Mutations in a minibinder against a DUF3168 domain-containing protein

The binder covered an exposed strand edge, an adjacent helix and nearby loops on a DUF3168 domain-containing protein from Pseudomonadota. All structures and binding effects described here were computed, and none was measured.

The target sequence was: MTAIGWELQQAVIEALQGDSEIMAIANGIYDFVPETAAMPYVRAAVVSSRPWSAKTFDGREDVVRLDIWSESLSRQTVLTLMDLARTRLTSAALSMTGATVVLVNFEFGEIIAEPDGEALHGVMRFRVLAQ

The 64-residue starting design was: GRISIRIYDNKIEFEDKNGEVWTIEEDGDSISKESILEFLEKIAKQNPDMKDDAEEMLKLLLSQ

The predicted pose of the binder on its target:
């Protein structure tokens, strides 16, 4: 992972942690989920990073993935956290020292019901242009 | 199998335990929680093969 990719990953975690509505619901926002993590929680990672250039732009495109885990007893929590996280990350909340975030595009969200019905797993993917 | 719903800016896809997919495309700028729930209700009413799986996802997403 590049230094910009690492900084972006930390900026995403800090932006989510800084949202009082998210933190009223989530028990933690993590890059590495501890074994003792209590649901609901969010894992955030930069999962790819590549150079991106055009005639008017020279920088990087990073892909950010969120994994949201919620117990079945907290049934609307996954939808609410996904909506809050999308709003937070697309509203210019990301700040880095080593680069400027130019654009954050929400690509998709997905909700997966685990076979035993004990948890819902939300996945979100964003594309971030930085220079 | 697993059941899942995938949400884009302009469409929603539901996949049942058998891997069958039902898609609805929206003209709006964003997909809301209410739109997701309405979509699952529509599947449960209109698609007998997916009804049980759509109702299961609804139950998991709604408060009891």
């Amino acid at each position: 992972m590049t230094a910009i990719g690492w900084e972006l990953q930390q900026a995403v975690i800090e932006a989510l942690q800084g949202d009082s509505e998210i933190m009223a619901i989530a028990n933690g926002i993590y890059d590495f989920v501890p074994e003792t993590a209590a649901m609901p929680y969010v894992r955030a990672a930069v999962v790819s990073s590549r150079p991106w250039s055009a005639k008017t732009f020279d920088g990087r495109e990073d892909v950010v993935r969120l994994d949201i885990w919620s117990e079945s007893l907290s049934r609307q929590t996954v939808l609410t956290l996904m909506d809050l996280a999308r709003t937070r990350l697309t509203s210019a909340a990301l700040s880095m020292t080593g680069a400027t975030v130019v654009l954050v595009n929400f690509e998709f969200g997905e909700i997966i019901a685990e076979p035993d019905g004990e948890a819902l797993h939300g996945v979100m993917r964003f594309r971030v242009l930085a220079q | 199998g697993r059941i899942s719903i995938r949400i884009y800016d302009n469409k929603i896809e539901f996949e049942d335990k058998n891997g069958e997919v039902w898609t609805i495309e929206e003209d709006g700028d964003s997909i809301s929680k209410e739109s997701i729930l309405e979509f699952l209700e529509k599947i449960a009413k209109q698609n007998p093969d997916m009804k049980d799986d759509a109702e299961e996802m609804l139950k998991l997403l709604l408060s009891q």

In the starting model, the binder's first strand and the loop before it ran along the target strand, with backbone hydrogen bonds from I3, I5 and I7 to target A113, I111 and G109, respectively. Binder R6 and D9 formed salt bridges with target E110 and R86, while K33 and L61, on the binder's helices, rested against target L79. Below, residues belong to the binder unless marked as the target's. Each round modified the best design so far and was compared with it, and mutations were retained only where stated.

In round 1, I7T made predicted binding far weaker. I7 had lain against target G109 and I111, and the variant could not be placed reliably. Glycine has no side chain, so a neighbor can fill the space above it, a role for which the smaller, polar threonine was probably ill suited.

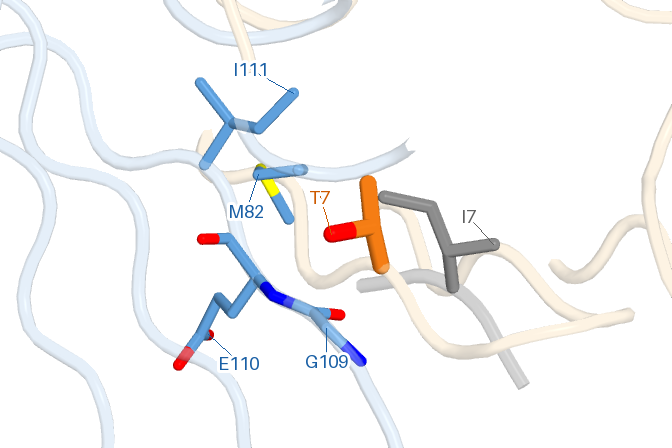
I7T overlaid on the earlier pose near target M82, G109 and I111, with the old side chain gray, the new one orange and target residues blue. Dashes in these pictures mark polar contacts in a single prediction; the description keeps to bonds found in a majority of the models.

Round 2 tested I7K, which also ranked far worse and gave no dependable pose. Lysine is long enough to cover target G109 and I111, but would probably bring an uncompensated charge into a nonpolar site.

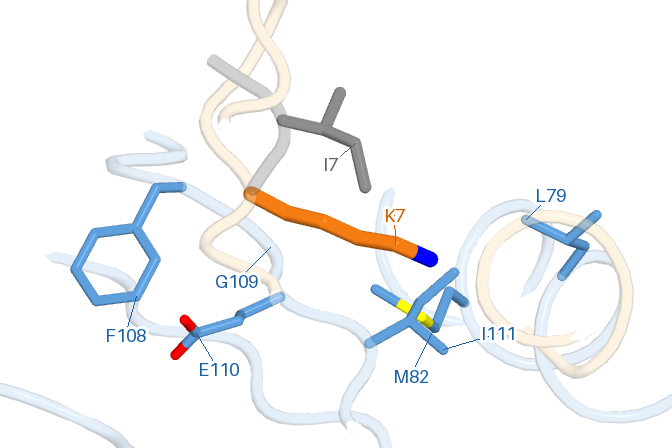
I7K superimposed on the earlier pose, with target L79, M82, G109 and I111.

The I3K/L61Y/L62N variant of round 3 was predicted to bind far worse. I3 had contacted target A113, L61 had nestled against target L79 and I111, and L62 had only grazed target R75 and Q76. Each mutation made a hydrophobic position more polar, but without a credible complex the loss could not be assigned to any one.

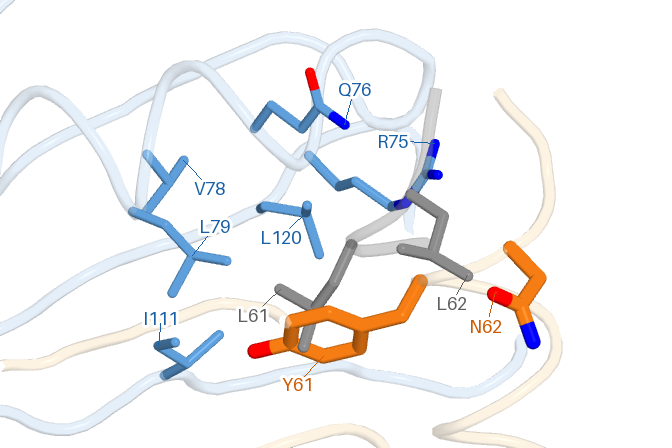
L61Y and L62N among target R75, Q76, L79 and I111.

In round 4, R2Q/I7V/L62V underperformed in silico. Q2 kept the contact with target I112 and added target P115, and V62 remained peripheral. V7 preserved the backbone hydrogen bond to target G109 but no longer packed against that residue or target I111, which I5 also ceased to pack against. Looser strand packing was a plausible cause, although the mutations were not separated here.

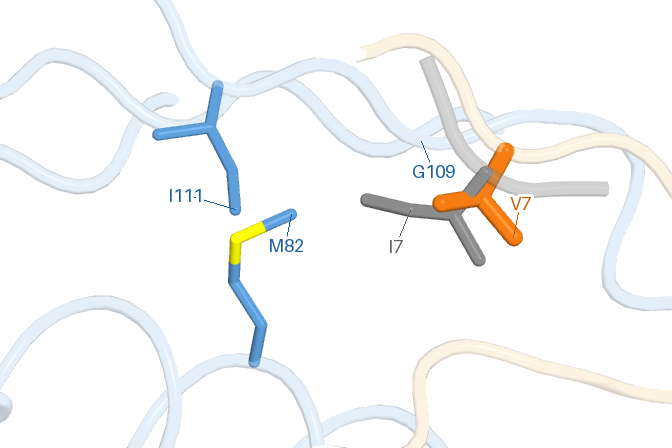
I7V beside target M82, G109 and I111.

R2F/R6W/I7N, in round 5, was expected to reduce affinity greatly, and no convincing pose emerged. It replaced the arginine lying on target I112, removed the charge that paired R6 with target E110, and put a polar amide at position 7. The last change echoed rounds 1 and 2, but any of them could have contributed.

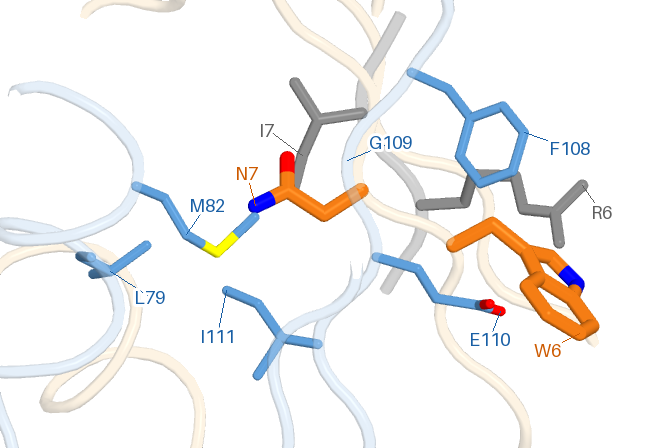
I7N and R6W laid onto the earlier pose, near target F108, G109, E110 and I111.

Round 6 combined R6K/S30H/L61A and ranked far worse, again without a reliable complex. Lysine kept the charge at position 6 but lacked the flat guanidinium group that suits both an aromatic ring such as target F108 and a carboxylate such as target E110. Alanine removed most of the side chain that had met target L79 and I111, whereas S30 had only brushed target R86. Their separate effects were unresolved.

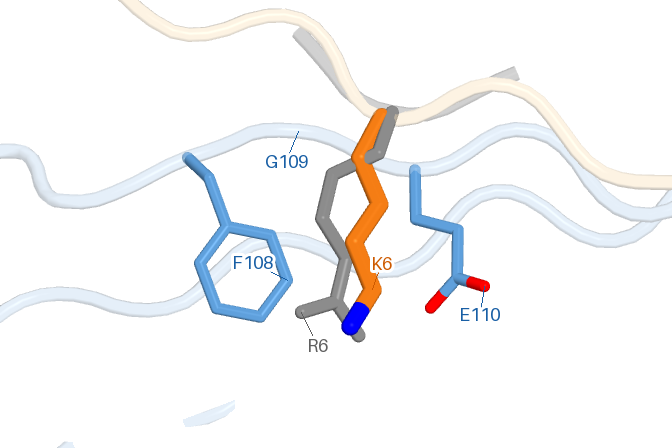
R6K next to target F108, G109 and E110.

With K33E/L61F in round 7, predicted binding was essentially unchanged. E33 stayed against target L79 and gained a salt bridge with target R75. F61 kept the contact with target I111 but traded target Q76 and L79 for packing and a backbone hydrogen bond at target R75. S4 gained a hydrogen bond to target E110, while I7 lost its packing on target G109. Gains and losses may have cancelled, and the starting design remained the best so far.

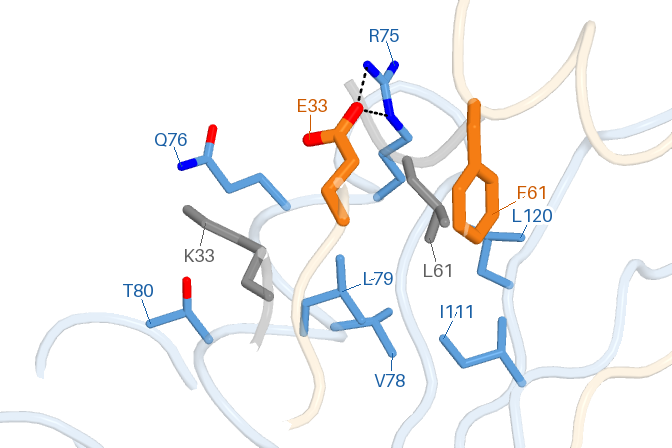
L61F and K33E with target R75, Q76, L79 and I111.

In round 8, I5V/K59R outperformed the starting design in silico. K59, on the second helix, had made no persistent contact, whereas R59 formed a salt bridge with target E118. V5 kept its backbone hydrogen bond to target I111 but lost the packing there, and S4 engaged target E110. The new polar contacts may have outweighed the lost packing, though neither mutation was tested alone. Both were carried forward.

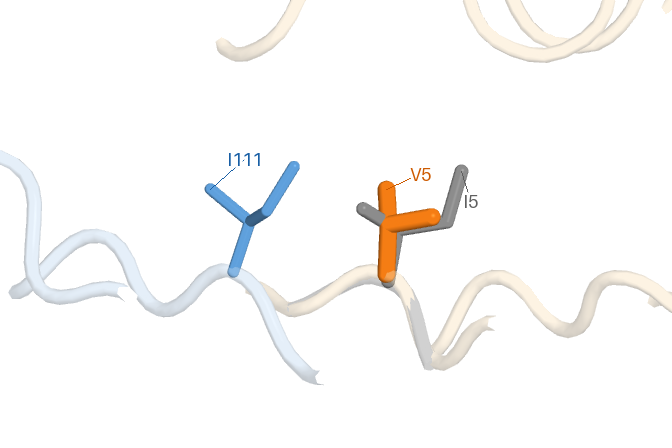
I5V beside target I111.

Predicted binding was far weaker for G1W/M57Y in round 9, which could not be positioned with confidence. G1 had been at the fringe of target P115, and M57, on the second helix, had leaned on target I111. Both mutations added aromatic bulk that may not have fitted.

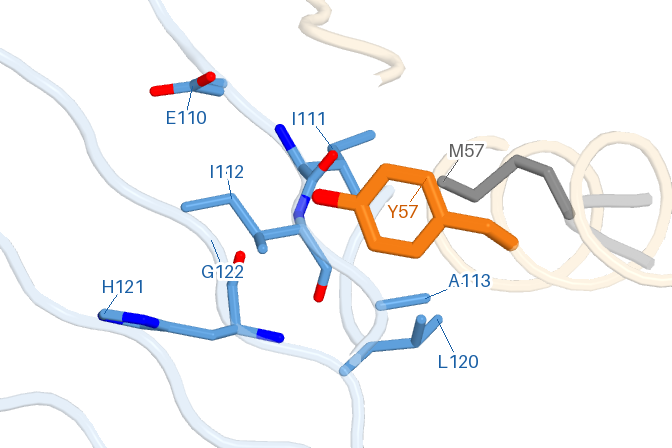
M57Y overlaid on the earlier pose, near target I111, A113 and L120.

Round 10 tested M57Y alone, and it too ranked far worse, so this mutation was sufficient for a large predicted loss. Y57 hydrogen-bonded to the backbone of target I111 and touched target A113. However, I3, L37 and L60 lost their packing against target A113, L79 and L120, respectively. The rigid ring probably propped apart surfaces that the flexible methionine had allowed to meet.

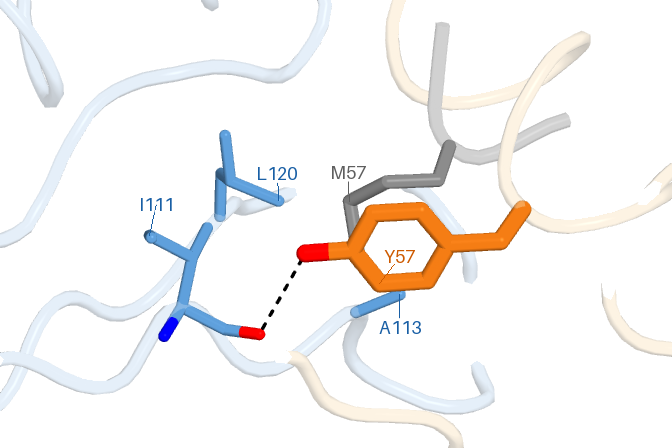
M57Y with target I111, A113 and L120.

S63G, in round 11, was expected to enhance affinity greatly. S63, near the C terminus, had touched target S72 and hydrogen-bonded to its backbone, while G63 only skimmed target L73, S74 and R75. The gains appeared elsewhere: L60 met target S72 and formed a backbone hydrogen bond with target L73, and the I31 backbone bonded to target R86, although S4 lost its bond to target E110. Removing the side chain may have let the end of the helix settle against the target loop. The mutation was retained.

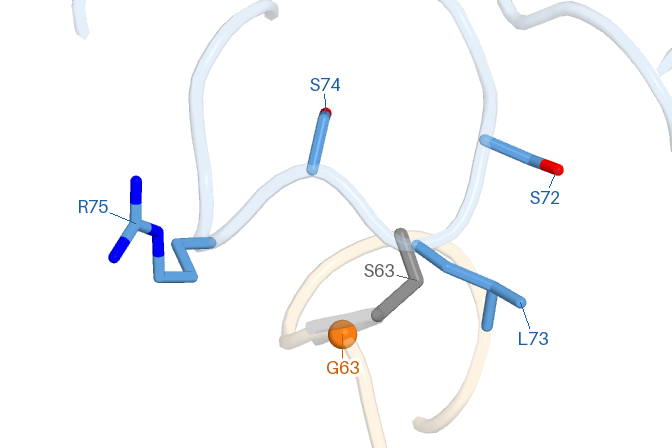
S63G alongside target S72, L73, S74 and R75.

In round 12, I7V on its own was predicted to bind far worse. As in round 4, valine kept the backbone hydrogen bond to target G109 but lost the packing. The binder shifted, and I3, I31 and K33 lost contacts with target A113, R86 and L79, respectively. E56 gained a salt bridge with target R75, but the like-charged R59 also came close to it. The methylene group that distinguishes isoleucine from valine thus appeared to help seat the whole binder.

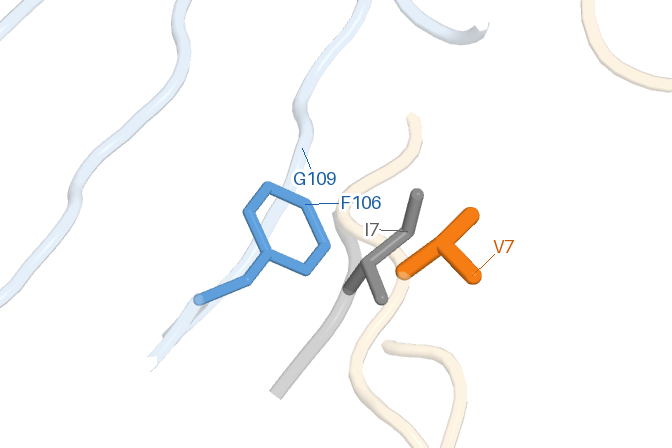
I7V near target F106 and G109.

The R2H/R6A variant of round 13 underperformed by a wide margin in silico and had no trustworthy pose. R2 had rested on target P115. Alanine at position 6 could neither cover target F108 nor pair with target E110, a likely liability, although R2H may also have contributed.

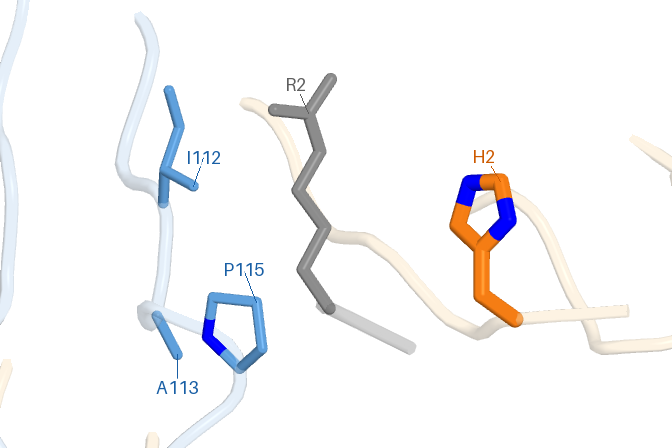
R2H superimposed on the earlier pose, with target I112, A113 and P115.

Round 14 introduced G1S/S4D/R6W, and predicted binding was far weaker. G1 had been marginal, while S4 had contacted target I112. Adding an acid and removing the arginine made the strand more negative opposite target E110, so repulsion was possible, but the pose was too uncertain to show it.

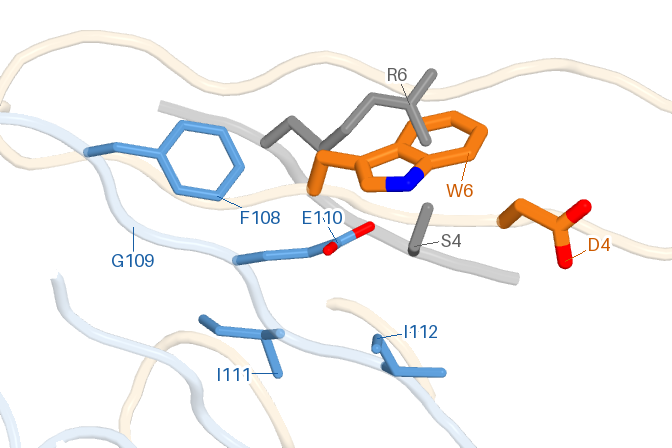
R6W and S4D laid onto the earlier pose, near target F108, E110 and I112.

In round 15, D9K/E34Q/L60M ranked far worse. Position 9 was by then only loosely associated with target E107 and stayed peripheral as lysine. E34Q removed a negative charge near target D83, which in principle should have helped. M60, however, contacted target L79 in place of target S72 and L73, losing the backbone bond gained in round 11. I7 and I31 also lost contacts with target G109 and R86. Release of the target loop was a plausible explanation, but L60M was not isolated.

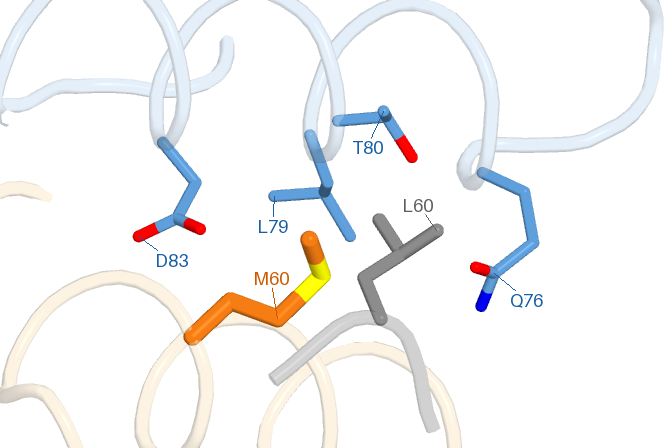
L60M with the old binder laid onto the new pose, near target Q76, L79, T80 and D83.

S4K/S32D/L62Q, in round 16, was predicted to bind better. L62 had simply lain against target Q76, whereas the amide of Q62 hydrogen-bonded to it. K4 still contacted target I112, and D32, like S32, hardly reached target D83. L60 and L61 gained packing against target G117 and L120, respectively, while I3 lost its packing on target A113. A better-seated second helix may have been responsible, but no single mutation could be credited. The set was carried forward.

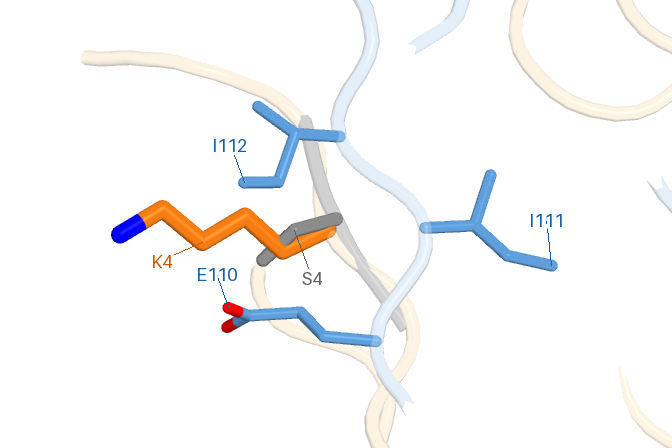
S4K beside target E110, I111 and I112.

In round 17, I31L was expected to reduce affinity. The leucine lay against target R86 and F106, but the backbone hydrogen bond to target R86 was gone. D29 paired with that arginine while approaching the like-charged target D83, and I7, K33 and R59 lost contacts with target G109, D83 and L73, respectively. The change in branching probably rearranged this binder loop at a cost to the wider interface.

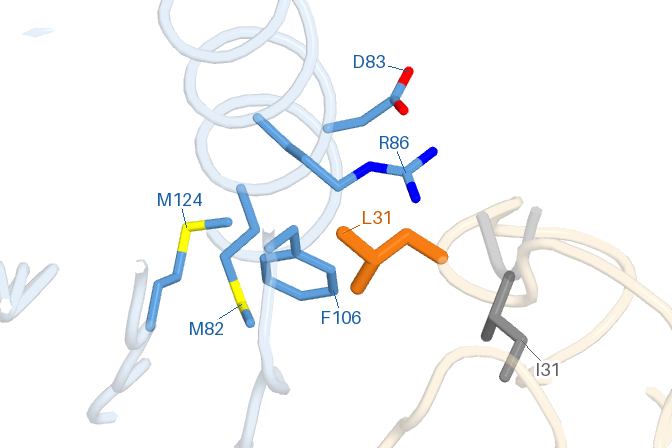
I31L among target M82, D83, R86 and F106.

Round 18 tested I3L/R6F/S30D, which ranked far worse and yielded no reliable complex. I3 had supplied a backbone bond to target A113, and S30 had sat at the margin of target R86. Phenylalanine might have covered target F108 but could not replace the salt bridge to target E110. The individual contributions remained unknown.

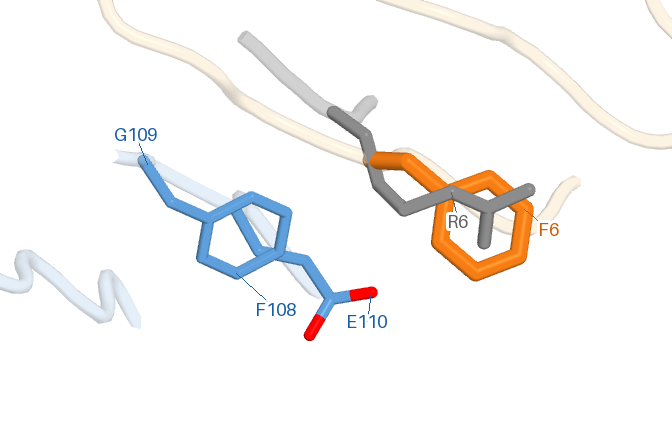
R6F overlaid on the earlier pose, with target F108, G109 and E110.

The best design overall came from round 16 and carried S4K/I5V/S32D/K59R/L62Q/S63G. Its predicted binding was far stronger than that of the starting design, and its interface was modelled with confidence.

Its sequence was: GRIKVRIYDNKIEFEDKNGEVWTIEEDGDSIDKESILEFLEKIAKQNPDMKDDAEEMLRLLQGQ

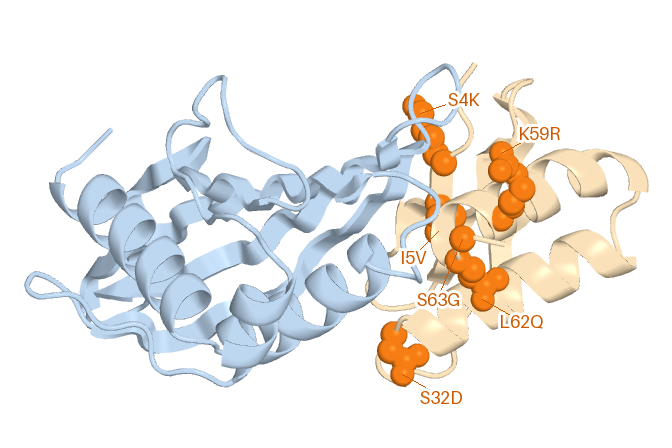
The final complex, with the target pale blue, the binder pale orange and side chains that differ from the start as orange spheres.

Overall, the predictions favored a binder that paired through positions 3, 5 and 7 with the backbone of target A113, I111 and G109. Position 7 called for isoleucine, which in the final model covered target F106, G109 and I111, and smaller, polar or charged replacements fared poorly. Arginine at position 6 suited target F108 and E110, and every variant lacking it ranked far worse, although all carried other mutations.

Beside the strand, the favored design placed I36, L37 and L61 against target L79, and L60 and L61 against target L120. Polar groups served the exposed target helix, with K33 bonding to target Q76 and T80, Q62 to target Q76, and the I31 backbone to target R86. Glycine was preferred to serine at position 63, apparently allowing L60 to bond with target L73. The predictions argued against tyrosine in place of methionine at position 57 and leucine in place of isoleucine at position 31, each of which gained local contacts while losing others across the interface.